Side-chain substitutions in a minibinder against a DUF86 protein

The target is a DUF86 domain-containing protein from Actinomycetes.

Target sequence: MTRNDTQRFQDILRAIEKCGRYLERTSIANDAELTEIIEDAIERNLQIIGEAASRLSPTVTEAHPEIPWAAIKGFRNIMVHEYFGVDIRIIQDVVENYLPQLKQAISDCSILKQ

Starting binder: QSVKEKGENLMKQFAKIIRGVRNKAKEYLGEIAKDPKYADKVKDLLDRLLEAINNEDPEKFEEVLEEAGDFAKEVEAQ

Here is the predicted structure of the unmutated complex.
Amino acid sequence: MTRNDTQRFQDILRAIEKCGRYLERTSIANDAELTEIIEDAIERNLQIIGEAASRLSPTVTEAHPEIPWAAIKGFRNIMVHEYFGVDIRIIQDVVENYLPQLKQAISDCSILKQ
Amino acid sequence: QSVKEKGENLMKQFAKIIRGVRNKAKEYLGEIAKDPKYADKVKDLLDRLLEAINNEDPEKFEEVLEEAGDFAKEVEAQ
């Protein structure tokens, strides 16, 4: 495990936490422009998650086969696609249901154990 | 919760999510497929997206999704 791999795990965890916070802001927003800005911020953090996962060394990804790295890498190209951009319901499902489980799996990795 | 069980659950949830992405692609490409000259191509793309989902192959899904985007771009340029 390299120092860069540790930083990439931390980037993923921070981006997951931001997505959750930002989604809460859309649930209380009553301004369409503000809602759109917040949704764009969520989409950017989903890209960050995928980008960070793509840069992890094979040593890390091979040591943690319980995490579906190919699927997580797809966040940058599948979830935020130029022509088939996902609607808010898909983004909401990812942030509410998928990301917390991913966060737990990454937090359980030995690299981040206290 | 076992290491293997966590991975299977995450992959299952990812497959559910990308079915939503394919449904979005189906809505978009379905409008294009109203022109019969594009109908076979749209069907091929959507079938291959579904196959990637069923095979739990996110890399193949991404590849086909990019092909679908390139196709949509070509149609809009005409």
């Amino acid at each position: 495990m390299t120092r860069n791999d540790t930083q990439r795990f931390q980037d993923i965890l921070r981006a997951i936490e931001k997505c959750g916070r930002y989604l809460e802001r859309t649930s209380i927003a009553n301004d369409a422009e503000l809602t759109e800005i917040i949704e764009d911020a969520i989409e950017r953090n989903l890209q960050i998650i995928g980008e960070a996962a793509s840069r992890l060394s094979p040593t890390v990804t091979e040591a943690h086969p319980e995490i579906p790295w190919a699927a997580i890498k797809g966040f940058r190209n599948i979830m935020v696609h130029e022509y088939f951009g996902v609607d808010i319901r898909i983004i909401q499902d990812v942030v509410e249901n998928y990301l917390p489980q991913l966060k737990q799996a990454i937090s359980d990795c030995s690299i981040l154990k206290q | 919760q076992s290491v293997k069980e966590k991975g299977e659950n995450l992959m299952k949830q990812f497959a559910k999510i990308i079915r939503g992405v394919r449904n979005k692609a189906k809505e978009y490409l379905g409008e294009i497929a109203k022109d019969p000259k594009y109908a076979d191509k749209v069907k091929d793309l959507l079938d291959r997206l579904l196959e990637a989902i069923n095979n739990e192959d996110p890399e193949k899904f991404e590849e086909v999704l990019e092909e679908a985007g390139d196709f949509a771009k070509e149609v809009e340029a005409q």

None of these binders has been made or assayed; all structures and binding effects are predictions.

Trial 1. The starting binder, the first reference, receives L to F at position 10, and its predicted affinity declines. Binder L10 fits against target P68, Y98 and Q101. The variant cannot be placed reliably, so poor accommodation of the rigid ring is only a possible explanation.

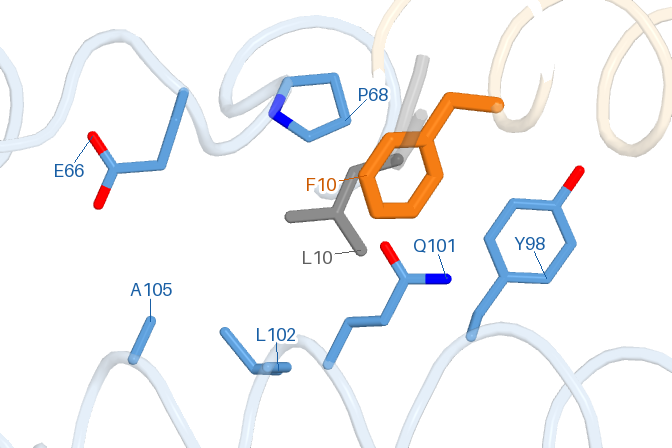
L to F at position 10, with the old side chain gray, the new one orange and target residues, including P68, Y98 and Q101, blue. Dashes in these pictures mark polar contacts in a single prediction; the description keeps to bonds found in a majority of the models.

Trial 2. With K to Y at both positions 6 and 24, the modelled interaction loses much strength against the reference. Binder K6 forms a salt bridge with target D108, and binder K24 lies on target F84. Tyrosine cannot supply that charge pairing, but without a dependable bound model neither substitution can be singled out.

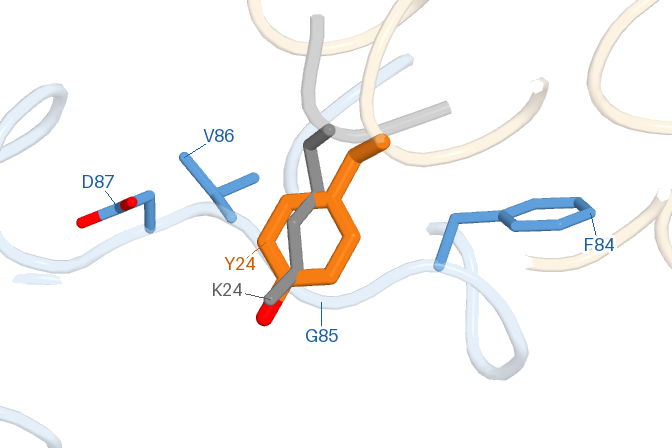
K to Y at position 24, near target F84, G85, V86 and D87.

Trial 3. The binder with L to Y at position 65 and A to Q at position 68 is expected to bind far less avidly than the reference. Both original residues meet target F84, and the leucine also reaches target I78 and H81. Larger, more polar groups may suit this patch poorly, although the variant's placement is uncertain.

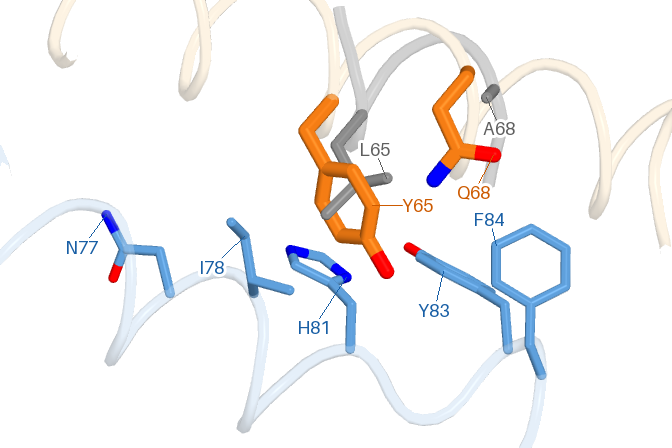
L to Y at position 65 and A to Q at position 68, near target I78, H81 and F84.

Trial 4. For K to R at position 6 with E to D at position 76, predicted affinity improves, and this variant becomes the reference. Binder R6 keeps the salt bridge to target D108 and adds contact with A105. Binder D76 hydrogen-bonds to target Y83, which the glutamate only grazes. Either substitution could be responsible, as could small rearrangements elsewhere.

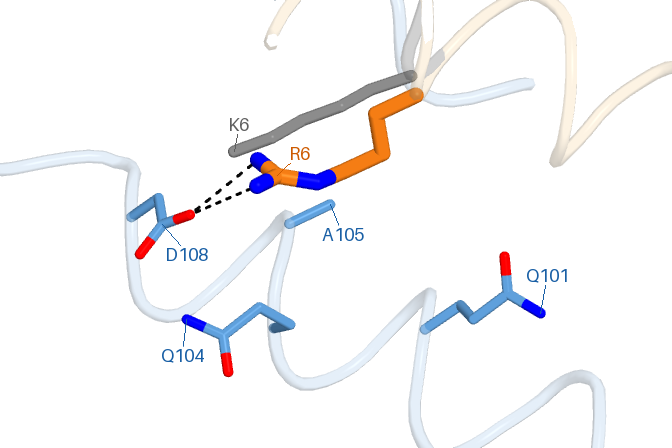
K to R at position 6, near target A105 and D108.

Trial 5. With R to L at position 6 and K to R at position 24, the modelled interaction keeps roughly the strength of the reference, which is retained. As the binder shifts, its L6 trades the salt bridge for packing against target P68, Y98, Q101 and L102. Binder position 24 leaves target D87 to hydrogen-bond with the G85 backbone. The new contacts may compensate for the lost charge pair.

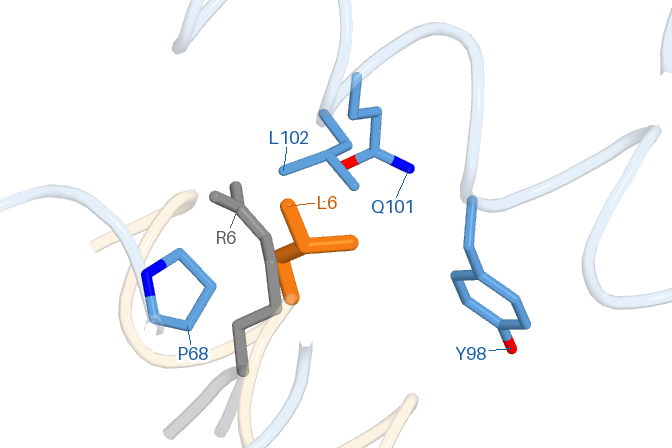
R to L at position 6, near target P68, Y98, Q101 and L102, with the old binder overlaid on the new pose.

Trial 6. The binder with L to Y at position 29, L to K at position 65 and K to V at position 73 is predicted to bind much less avidly. In the reference, both leucines cover target F84 and the lysine rests on target Y83. No reliable complex emerges, but a charge at the nonpolar site of binder L65 is one plausible cost.

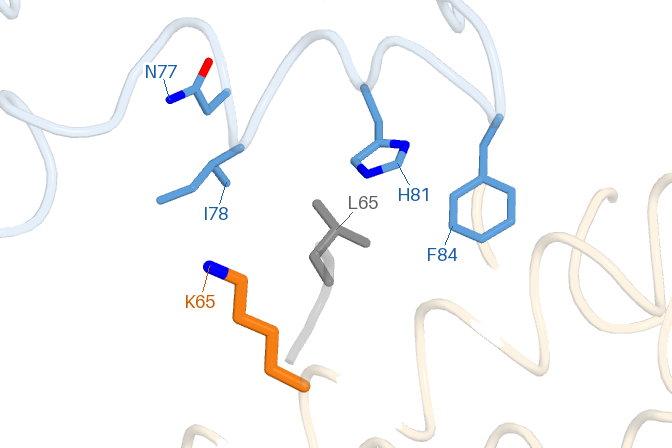
L to K at position 65, near target I78, H81 and F84, with the variant overlaid on the reference pose.

Trial 7. For V to F at position 3, L to W at position 29 and E to V at position 59, predicted affinity falls steeply. The original residues contact target E66, F84 and A70, respectively. The two aromatics may be too bulky, though the bound arrangement is too uncertain to tell.

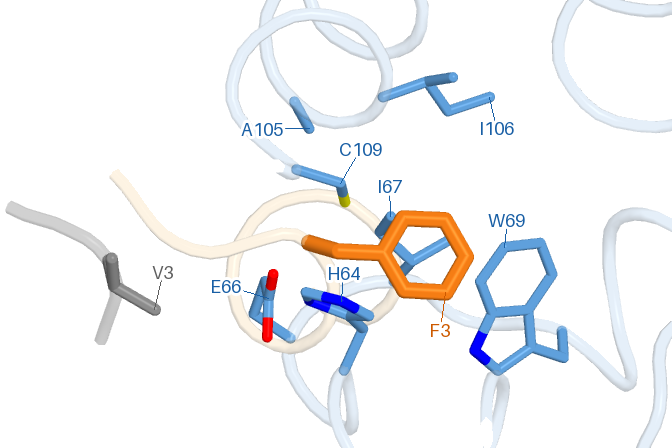
V to F at position 3, near target E66, I67 and W69, with the variant overlaid on the reference pose.

Trial 8. With Q to G at position 13, E to I at position 62 and D to E at position 76, the computed interaction loses strength. Binder G13 gives up a hydrogen bond to target Q101 and most contact with Y98. Binder I62 still meets target N77 but cannot hydrogen-bond through its side chain. Since binder E76 keeps the bond to target Y83, the first two substitutions are likelier causes.

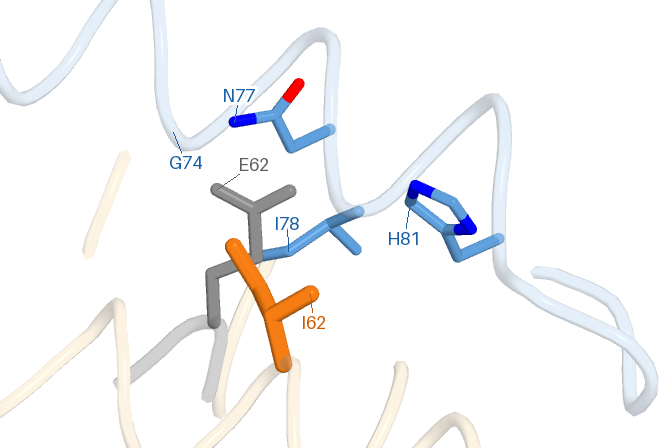
E to I at position 62, near target G74, N77 and I78.

Trial 9. The binder with I to M at position 18 is expected to bind more avidly and becomes the reference. Binder I18 only brushes target I78, and the methionine has no persistent target contact. A backbone hydrogen bond appears between binder L10 and target Y98, but the local contacts do not explain the gain.

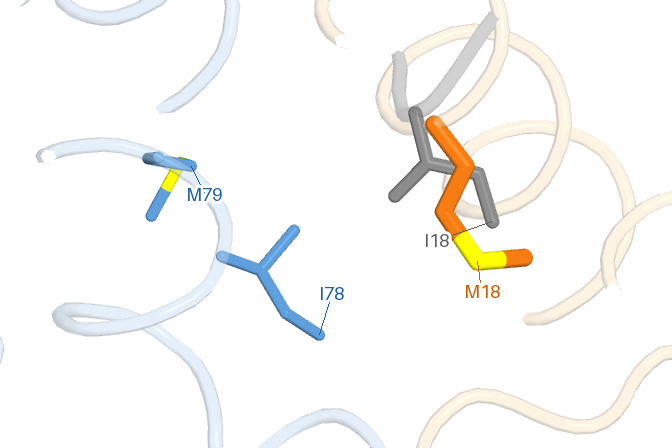
I to M at position 18, near target I78 and M79.

Trial 10. For R to L at position 6, Q to G at position 13 and F to Y at position 14, predicted affinity declines sharply. The salt bridge to target D108 disappears, and glycine again scarcely reaches target Y98. Binder F14 nestles among target A71, F75, I78 and Y98, whereas the tyrosine meets only A71 and G74. Its hydroxyl may be unwelcome on this hydrophobic surface.

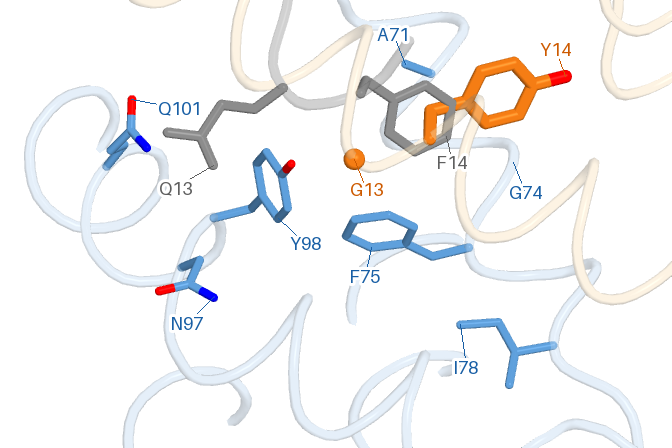
F to Y at position 14 and Q to G at position 13, near target A71, F75, I78 and Y98.

Trial 11. With M to G at position 11 and L to M at position 29, the modelled interaction about matches the reference, which stays. Binder M11 has only a marginal contact with target P68 to lose. Binder M29 takes over the packing on target F84, suggesting that a flexible nonpolar chain of similar size suffices.

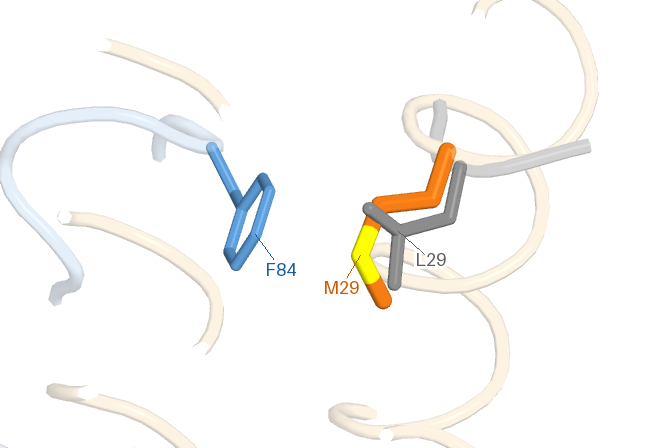
L to M at position 29, beside target F84.

Trial 12. The binder with E to S at position 66 and A to W at position 68 is predicted to bind far less avidly. Binder position 66 stays peripheral, and the tryptophan, like the alanine, touches target F84. Elsewhere, binder F14 loses target I78 and binder I17 loses target M79, so the large ring may lever the interface apart.

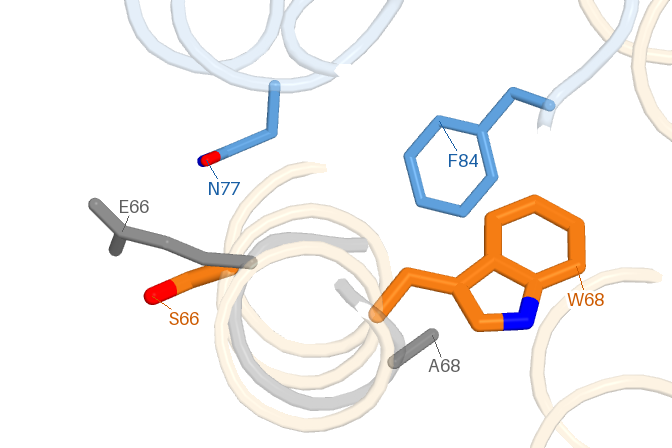
A to W at position 68 and E to S at position 66, near target N77 and F84, with the old binder overlaid on the new pose.

Trial 13. For L to Y at position 10, K to R at position 16 and K to H at position 24, computed affinity declines. Binder R16 gains a salt bridge to target D93, while binder Y10 and H24 hydrogen-bond to the target backbone at Q101 and F84. These additions may not repay the loss of the leucine's packing against target Y98 and L102.

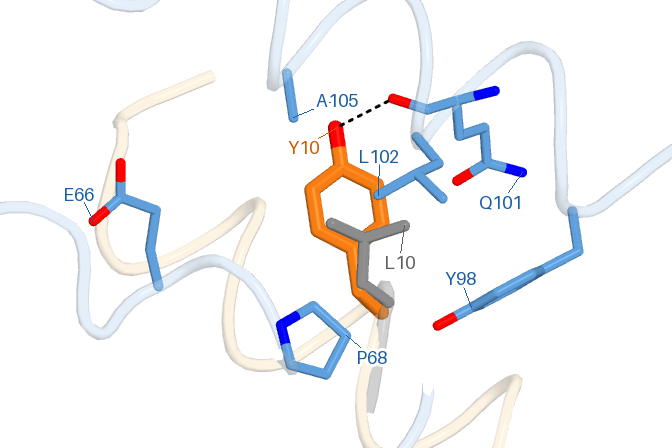
L to Y at position 10, near target P68, Y98, Q101 and L102.

Trial 14. With G to I at position 7 and Q to E at position 13, the predicted interaction weakens. Binder I7 makes fuller contact with target E66. Binder E13 still lies on target Y98 but brings negative charge near target D93, a likely source of repulsion.

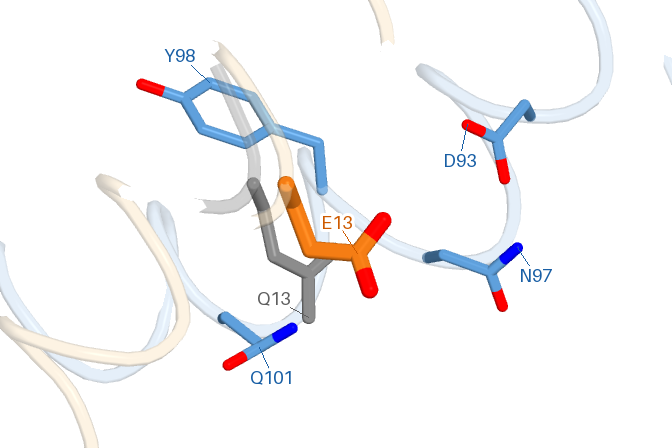
Q to E at position 13, near target D93 and Y98.

Trial 15. The binder with I to F at position 17 and L to M at position 65 is expected to bind more avidly and becomes the reference. Binder F17 keeps target M79 and V94, releases Y98 and adds F75, I78 and I90. Binder M65 retains target H81 and F84 but loses I78. Better filling of a hydrophobic hollow by the ring is plausible, though neither substitution is tested alone.

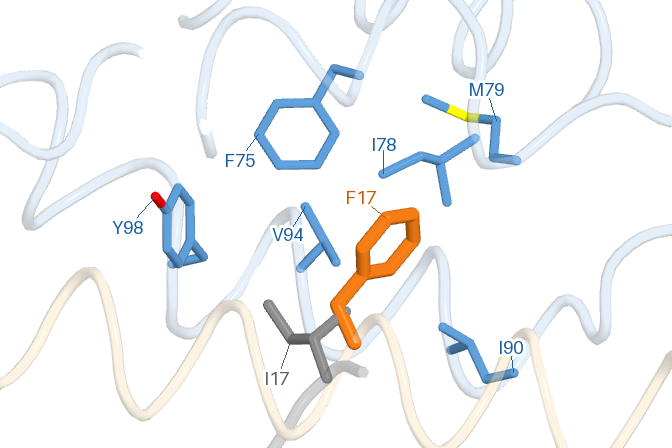
I to F at position 17, near target F75, I78, M79, I90 and V94.

Trial 16. For V to K at position 3, P to V at position 58 and E to S at position 66, predicted affinity improves, and all three are carried forward. Binder K3 still meets target E66, binder V58 still meets target A70 and A71, and binder S66 makes no lasting contact. Binder D76 regains its hydrogen bond to target Y83, lost in trial 15, but these modest changes leave the cause unclear.

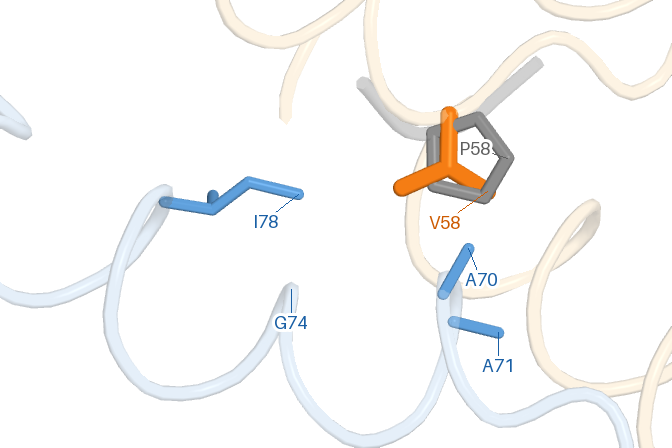
P to V at position 58, near target A70 and A71.

Trial 17. With E to P at position 31, D to E at position 44 and G to E at position 69, the modelled interaction loses much of its strength. Binder E69 gains a hydrogen bond to target H81, but binder F14 loses target I78 and Y98. Positions 31 and 44 lie outside the interface. Proline may distort the binder's first helix, or glutamate may crowd the space glycine leaves.

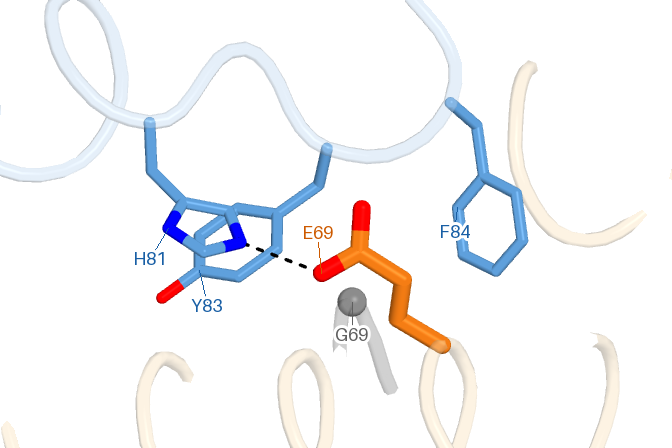
G to E at position 69, near target H81, Y83 and F84.

The best design overall comes from trial 16 and is predicted to bind far better than the start. It combines the substitutions of trials 4, 9, 15 and 16.

Final sequence: QSKKERGENLMKQFAKFMRGVRNKAKEYLGEIAKDPKYADKVKDLLDRLLEAINNEDVEKFEEVMSEAGDFAKEVDAQ

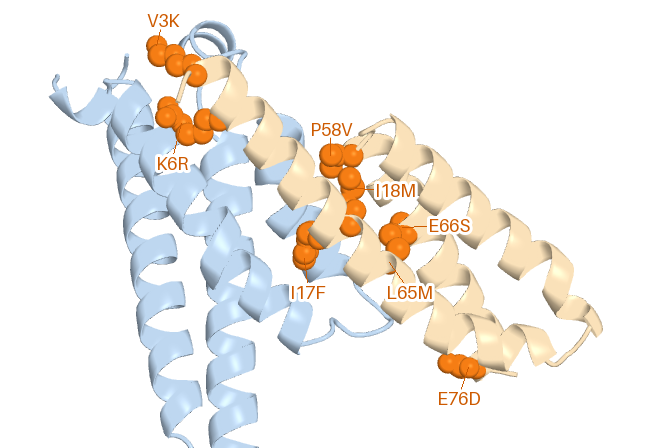
The final complex, with the target pale blue, the binder pale orange and side chains that differ from the start as orange spheres.

The predictions favor a hydrophobic core on the binder's first helix: leucine at position 10 against target P68, Y98 and L102, and phenylalanines at 14 and 17 around target F75 and I78. Around target F84, they favor leucine or methionine at binder positions 29 and 65 and a small residue at 68. The best model borders this core with polar pairs, joining binder R6, E62 and D76 to target D108, N77 and Y83, respectively, although packing may replace the salt bridge. Methionine at binder position 18 helps without a steady contact.

Mostly on the evidence of combined substitutions, the predictions disfavor aromatics at binder positions 10 and 29, glycine or negative charge at 13, tyrosine at 14, lysine or tyrosine at 65, and bulk at 68. New hydrogen bonds appear to be a poor trade for lost core packing.